Designing a minibinder for a PD-(D/E)XK nuclease family transposase

The surface this binder covers is helical, with nonpolar side chains set among many charged ones. It belongs to a PD-(D/E)XK nuclease family transposase from Desulfotomaculaceae, and the sequence may represent just one domain. All structures and effects on binding described here come from a prediction model, with nothing measured in a laboratory.

Target sequence: MLYLNNLEGKEMEAIAMENPGIKKALTIEQIFLKDKKERRLYELREKAYRDELSALAGARAEGEARGEARGRQEAICKYLEARFGDASLGLQEKVRQYNELEKLDMLINKIYTAASLEEAGAIINGI

Starting binder, 63 residues: MTRREIYEEAFFLFMAYMADMGGQNLDFDTLEDFLEPRIAQYSEDEQDQIYAIAYRQLVRHNN

Predicted structure:
């Protein structure tokens, strides 16, 4: 079982090329590490589901909203800039004034449907 | 990355994912496939944070 062995990657490859049994064991370790990553990502998916269900069941606290709004605002502004360029600067300024997480989450989920700057404006102004 | 920069990156990538998919086939597997090559440059811890934020946004979208 070689997955606990901390030999350096180049050294391991050199040994594996000269030793078929070690090459097979390194392949098994790579499969195990891939499975470990997949298990970790699965756990993150399960946590995302549980946390959102818990938030929907309980009232969302106003105080947590202010610390998390900035990242959402900047992401939306970055998206508008990438999609529409400088013509969207007025909408970007408006997005930075929205501080409610529910409105920002709604924008994040809907803004991709805008086919034009005018449609993006209608979405942003209507929340 | 700061926590704010991680949030910004995760939500930006989520919106790009939604645009790329045209609102179709939105699930954890397609989101993972979209994110993986686009966040490979970040540390493992940063990647996990981005996955967590994006996965939660997907759950919000589907609810």
């Amino acid at each position: 079982m070689l997955y606990l062995n901390n030999l350096e990657g180049k050294e391991m490859e050199a040994i594996a090329m000269e030793n078929p049994g070690i090459k097979k064991a390194l392949t098994i370790e790579q499969i195990f590490l891939k499975d470990k990553k997949e298990r970790r990502l699965y756990e993150l998916r399960e946590k995302a589901y549980r946390d959102e269900l818990s938030a929907l069941a309980g009232a969302r606290a106003e105080g947590e909203a202010r610390g998390e709004a900035r990242g959402r605002q900047e992401a939306i502004c970055k998206y508008l800039e990438a999609r529409f360029g400088d013509a969207s600067l007025g909408l970007q300024e408006k997005v930075r004034q929205y501080n409610e997480l529910e409105k920002l989450d709604m924008l994040i989920n809907k803004i991709y449907t805008a086919a034009s700057l005018e449609e993006a404006g209608a979405i942003i102004n209507g929340i | 990355m700061t926590r704010r920069e991680i949030y910004e990156e995760a939500f930006f990538l989520f919106m790009a994912y939604m645009a790329d998919m045209g609102g179709q086939n939105l699930d954890f597997d397609t989101l993972e496939d979209f994110l993986e090559p686009r966040i490979a440059q970040y540390s493992e811890d940063e990647q996990d944070q981005i996955y967590a934020i994006a996965y939660r946004q997907l759950v919000r979208h589907n609810n």

At the outset, binder helix 1 lies against target residues from E68 to Y79 and from I108 to Y112. Helix 2 meets the target's K37, L41 and R45, while helix 3 runs from R40 to R60 and also reaches R72, D105, I108 and N109. Each step makes substitutions in the current lead, the best design so far, and is compared with it.

What happens with E32S and Q57N together? Binder E32 in helix 2 touches target L41 and forms a salt bridge with R45, while Q57 in helix 3 rests on I108 and hydrogen-bonds to N109. The pair is disfavored by the calculation, and the starting design remains the current lead. The model cannot place the variant reliably. Both side chains get shorter and may fall short of their partners, but their effects cannot be separated.

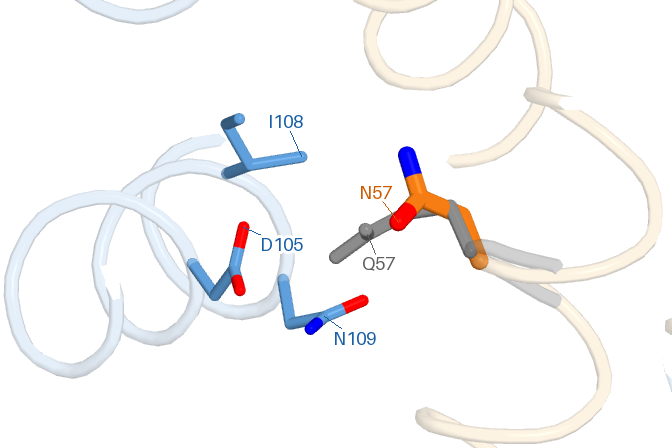
Q57N near target D105, I108 and N109, with the old side chain gray, the new one orange and target residues blue. Dashes in these pictures mark polar contacts in a single prediction; the text goes by what most predictions agree on, which may be fewer bonds.

How do E9R and A19V fare in helix 1? Binder E9 pairs with the charge of target K78, and A19 sits against Y79. Predicted affinity is lower, so neither is kept. No dependable binding arrangement emerges. Arginine could repel K78, or the branched valine, a poorer helix former than alanine, could crowd Y79.

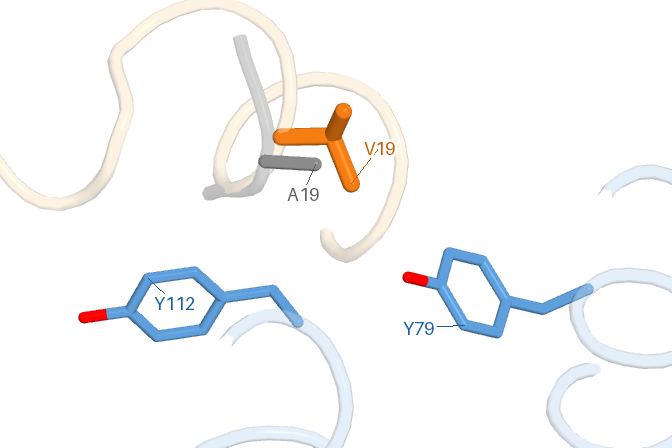
A19V with target Y79 and Y112.

What does M18R do alone? The binder's methionine, in helix 1, lies against target N109 and Y112. The variant is expected to be a weaker binder and is dropped. Its position on the target is uncertain, but a long, charged side chain plausibly suits this spot less well than a nonpolar one.

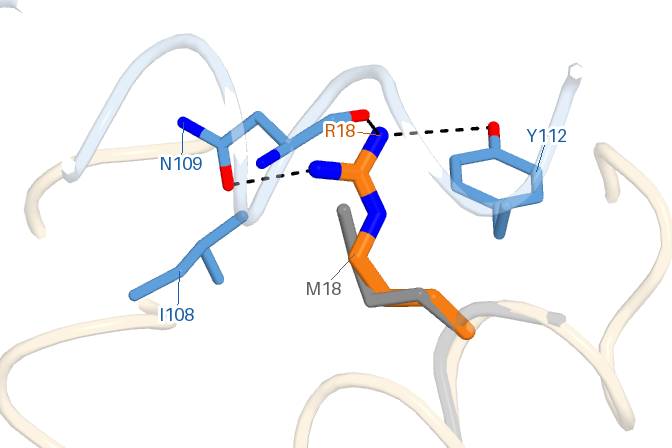
M18R with target I108, N109 and Y112.

What follows from combining F14K and Y55F? Binder F14 in helix 1 covers target I108, and Y55 in helix 3 contacts L44 and R45. The result is inferior by the score, leaving the current lead unchanged. There is no trustworthy model of the new contacts. Putting a charge beside the nonpolar I108 looks more disruptive than removing a hydroxyl group, though this step cannot assign blame.

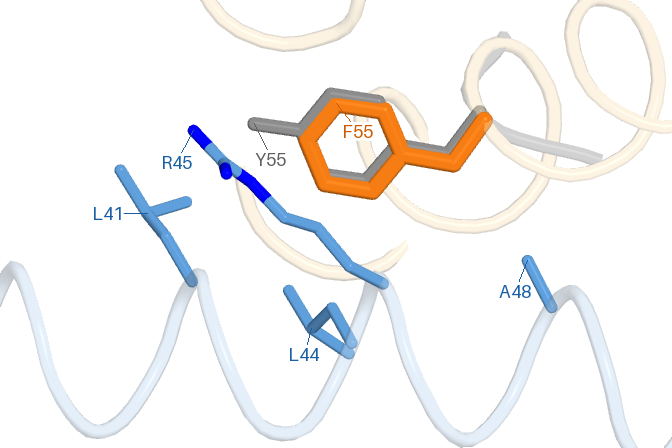
Y55F with target L41, L44, R45 and A48.

How does the design respond to F28K? The binder's ring, in helix 2, leans on target R45. The modelled interaction gets much stronger, and this variant becomes the current lead. K28 has no consistent partner, and the binder repositions. Its E8 gains target G71, while the D29 salt bridge to R45, the M18 contact with N109 and the approach of R4 to the like-charged R70 disappear. Lysine may discourage helix 2 from settling by the positive R45, letting helix 1 seat better.

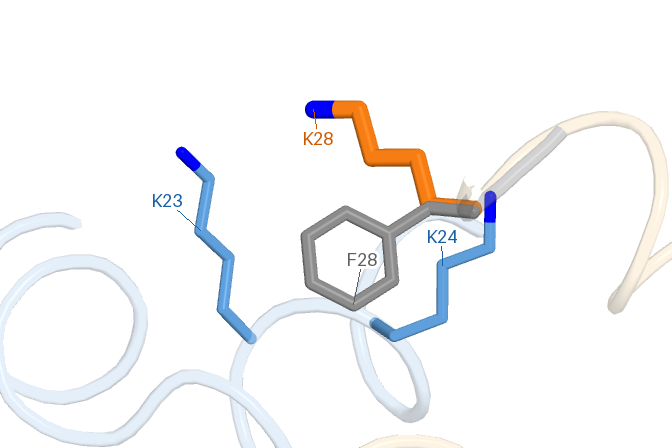
F28K with target K23 and K24, the old binder superimposed on the new pose.

What is the effect of K28Y with Y55F? In the current lead, neither binder residue holds a lasting contact with the target. The calculation strongly disfavors the pair, and K28 and Y55 stay. In a shifted arrangement, Y28 meets target R45, and F55 meets L41, L44 and R45. The D29 salt bridge and other early contacts return, while binder E8 leaves G71 and Q57 loses a hydrogen bond to the D105 backbone. A ring at position 28 may restore the less favorable seating, although F55 could contribute.

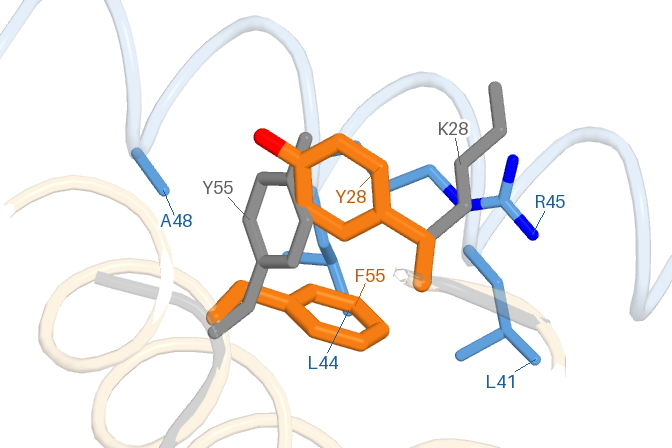
K28Y and Y55F with target L41, L44, R45 and A48, the old binder overlaid on the new pose.

Does E8D, which keeps the charge, change anything? Binder E8 in helix 1 lies across target G71, E74 and A75. Predicted affinity is far lower, and the substitution is discarded. Aspartate reaches only E74, and the binder moves so that its R4 again approaches R70. Glutamate's extra methylene probably supplies packing against the target helix, and aspartate is also less suited to a helix.

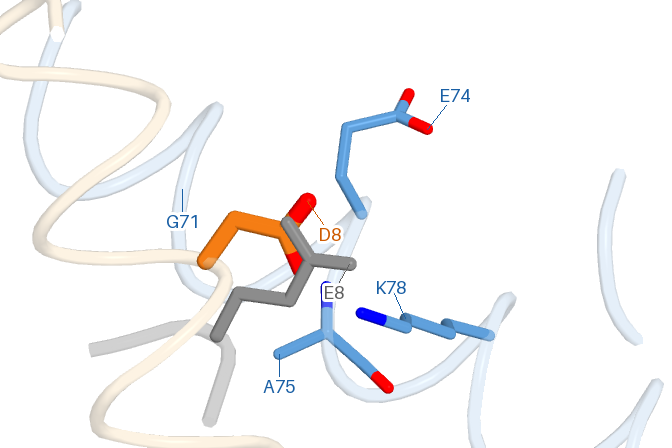
E8D with target G71, E74, A75 and K78.

What comes of D48N in helix 3? Binder D48 has no persistent target contact in the current lead. The modelled interaction is about as strong as before, and D48 is retained. The binder shifts and N48 only grazes target L41 and L44, suggesting that this charge contributes little.

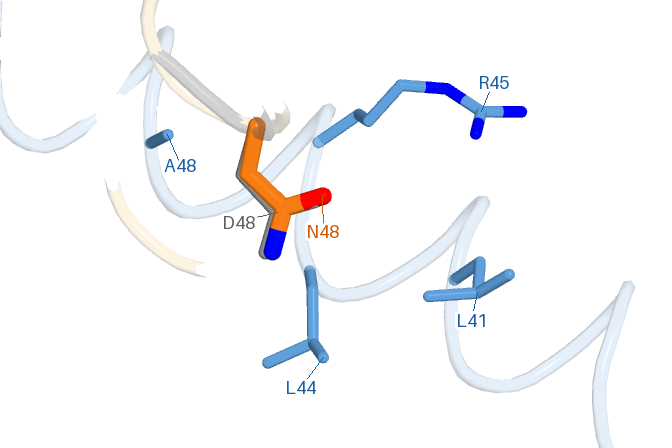
D48N with target L41, L44, R45 and A48, the old binder aligned to the new pose.

Where does F11L leave the design? The binder's ring, in helix 1, nestles against target R72 and I108. This variant is far inferior by the score and is set aside. Leucine keeps both partners and adds A75, but the binder moves: E8 and F12 lose A75, and Q57 loses its bond to the D105 backbone. A broad, flat ring may be needed to hold helix 1 in the position that suits its neighbors.

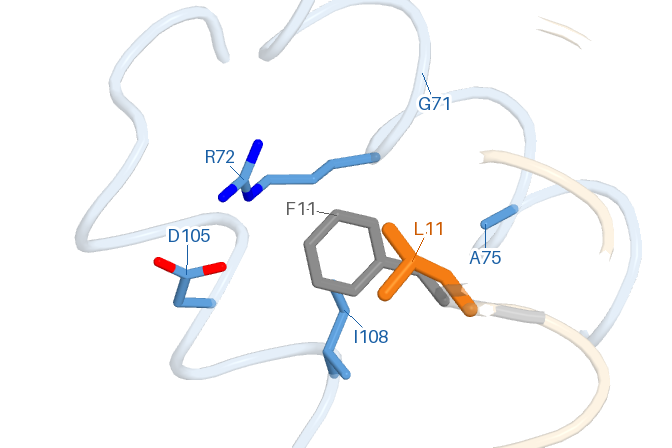
F11L with target G71, R72, A75, D105 and I108.

How do R4E and M18L work out in helix 1? Binder R4 touches target R70, and M18 now touches only Y112. The pair is favored by the calculation, and both enter the current lead. With some repositioning, E4 forms a salt bridge to R70, and L18 contacts N109 as well as Y112. Complementary charge and compact nonpolar packing are both plausible benefits, and neither is tested alone.

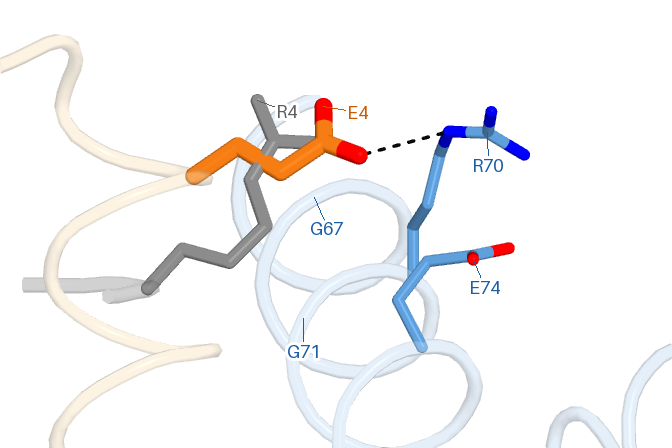
R4E with target G67, R70, G71 and E74.

What about E8S together with M15L? Binder E8 now rests on target E74 and A75, while M15, also in helix 1, reaches A75, I76, Y79, I108 and I111. The variant is expected to be a much weaker binder, so both are rejected. S8 trades its packing for a hydrogen bond to K78, and L15 misses A75 and I76. Binder Y7 and R56 gain contacts, but the E9 salt bridge, the L18 contact with N109 and the Q57 bond to D105 vanish. Lost reach at either position could explain the result.

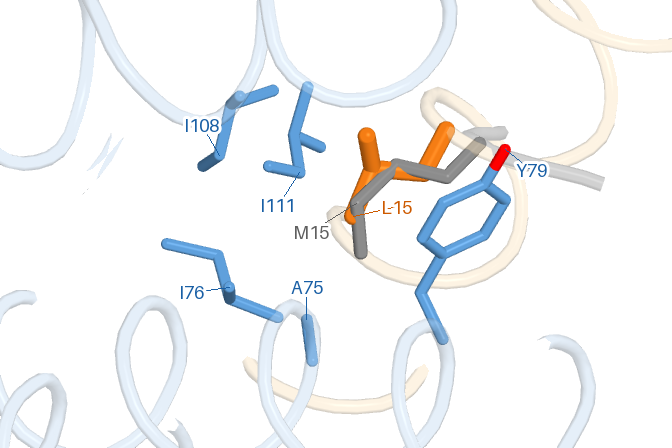
M15L with target A75, I76, Y79, I108 and I111.

How does the pairing of R3E and Y55K turn out? Binder R3 in helix 1 now forms a salt bridge with target E64, and Y55 touches R45. The new design is superior by the score and takes over as the current lead. E3 merely brushes target R60, and K55 has no regular partner, so new contacts do not explain the gain. Releasing R45 may help, as with F28K, or glutamate may stabilize the start of helix 1.

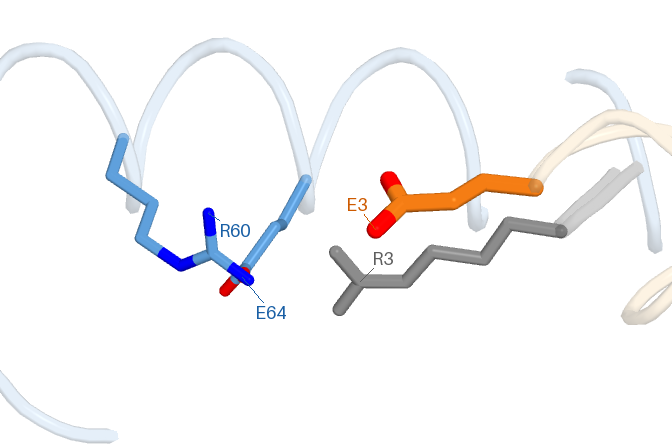
R3E with target R60 and E64.

What happens when E3R is combined with G23S? Binder E3 has only a glancing contact with target R60, as does G23, in the loop after helix 1, with Y112. The modelled interaction gets much weaker, and the current lead stands. R3 returns to E64, while S23 still only skims Y112. The loop may need glycine's flexibility, or position 3 may prefer an acid, and the contacts do not settle which.

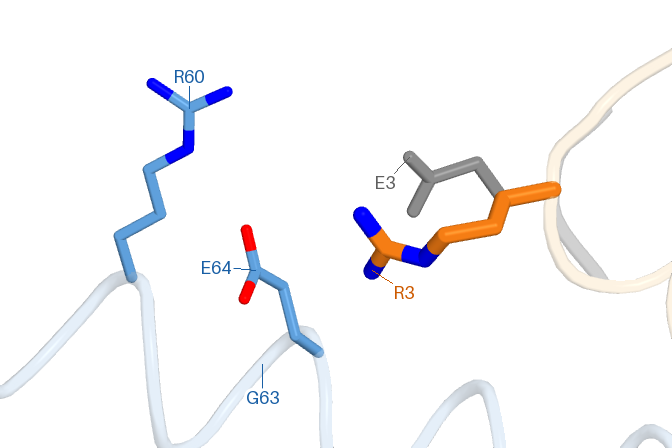
E3R with target R60, G63 and E64.

What does G23R do by itself? The binder's loop glycine sits at the fringe of target Y112. Predicted affinity is lower, and glycine stays. Arginine makes no closer contact, and binder M15 loses I111. As may also be true of serine, a side chain here could restrict the turn and disturb the adjoining helix.

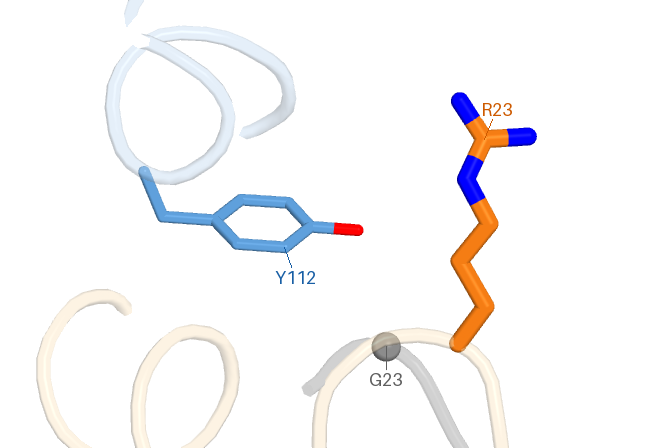
G23R with target Y112.

How is L18F received? Binder L18 fits against target N109 and Y112. The substitution is heavily disfavored by the calculation and is not adopted. The model finds no convincing placement for this variant. Given that methionine and leucine are accommodated and arginine fares poorly, the site probably prefers a nonpolar side chain of moderate size.

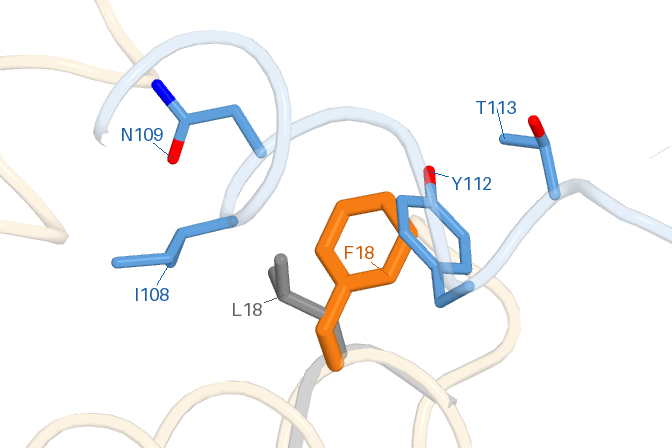
L18F with target I108, N109, Y112 and T113, the variant superimposed on the earlier design's pose.

What results from F11I? Binder F11 lies against target R72 and I108. The variant is expected to be a far weaker binder, and F11 is kept. Isoleucine contacts A75 and I108 but not R72. As the binder shifts, its Y7 moves from E68 to R72, F12 gains A82 and E4 stops packing against R70. Together with F11L, this suggests that the ring's shape matters beyond its nonpolar character.

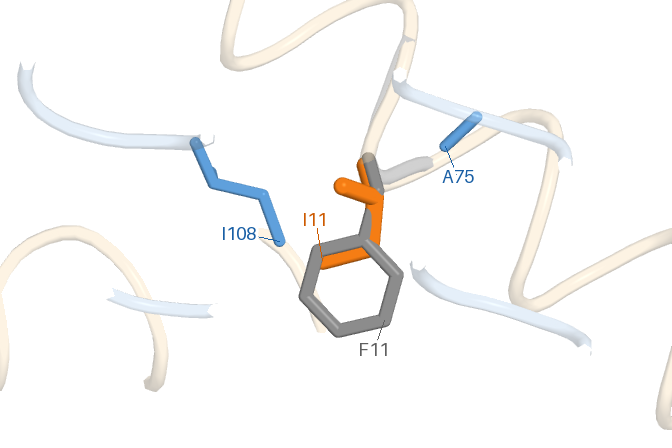
F11I with target A75 and I108, the old binder overlaid on the new pose.

What does G22L bring to the loop? Binder G22 makes only faint contact with target Y112. The modelled interaction gets weaker, so the current lead is unchanged. Leucine does settle onto Y112, and binder H61 gains a hydrogen bond to it, but the binder shifts and L18 loses N109. The added contacts may not repay the cost of a stiffer loop and displaced packing.

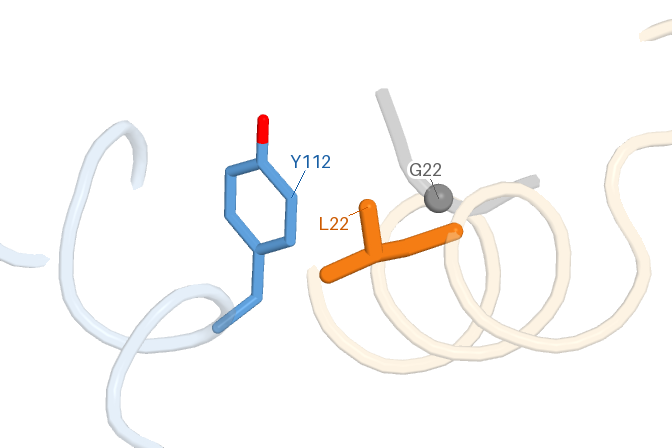
G22L with target Y112.

The best design overall carries R3E, R4E, M18L, F28K and Y55K. It is far superior to the start by the score, and its predicted interface is confident.

Final binder: MTEEEIYEEAFFLFMAYLADMGGQNLDKDTLEDFLEPRIAQYSEDEQDQIYAIAKRQLVRHNN

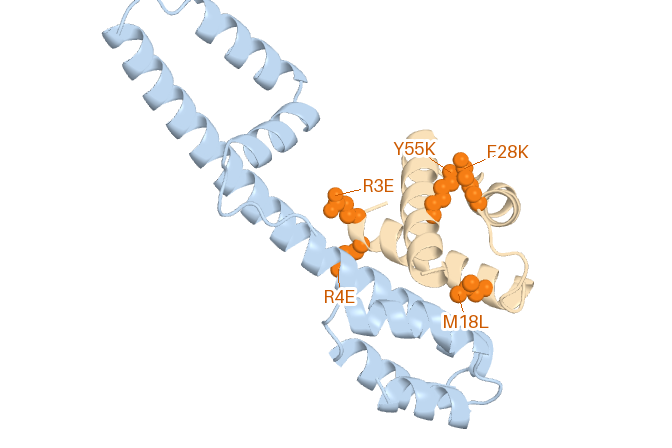
The whole final complex, with the target pale blue, the binder pale orange and side chains that differ from the start as orange spheres.

The predictions favor an interface carried by binder helix 1. At its center, phenylalanine at position 11 covers target R72 and I108, F12 meets A75, K78 and Y79, F14 rests on I108, and the long, flexible M15 reaches from A75 and I76 across to I108 and I111. Position 18 suits a medium nonpolar side chain against N109 and Y112, and position 8 suits the length of glutamate. The evidence is most direct at 8, 11 and 18, since 14 and 15 change only in pairs and 12 is never varied.

Around this core, the favored design places binder acids at 4 and 9 near target R70 and K78, with Y7 hydrogen-bonding to E68. Helix 3 adds Q57 and H61 against N109, and binder R60 pairs with D105. Lysines at 28 and 55, with glutamate at 3, accompany the gains despite making little or no contact.

The calculations argue against shortening position 8, replacing the ring at 11 with leucine or isoleucine, putting arginine or phenylalanine at 18, and replacing the loop glycines at 22 and 23. They also argue against an aromatic residue at 28, since the favored designs give up the helix 2 contacts around target R45.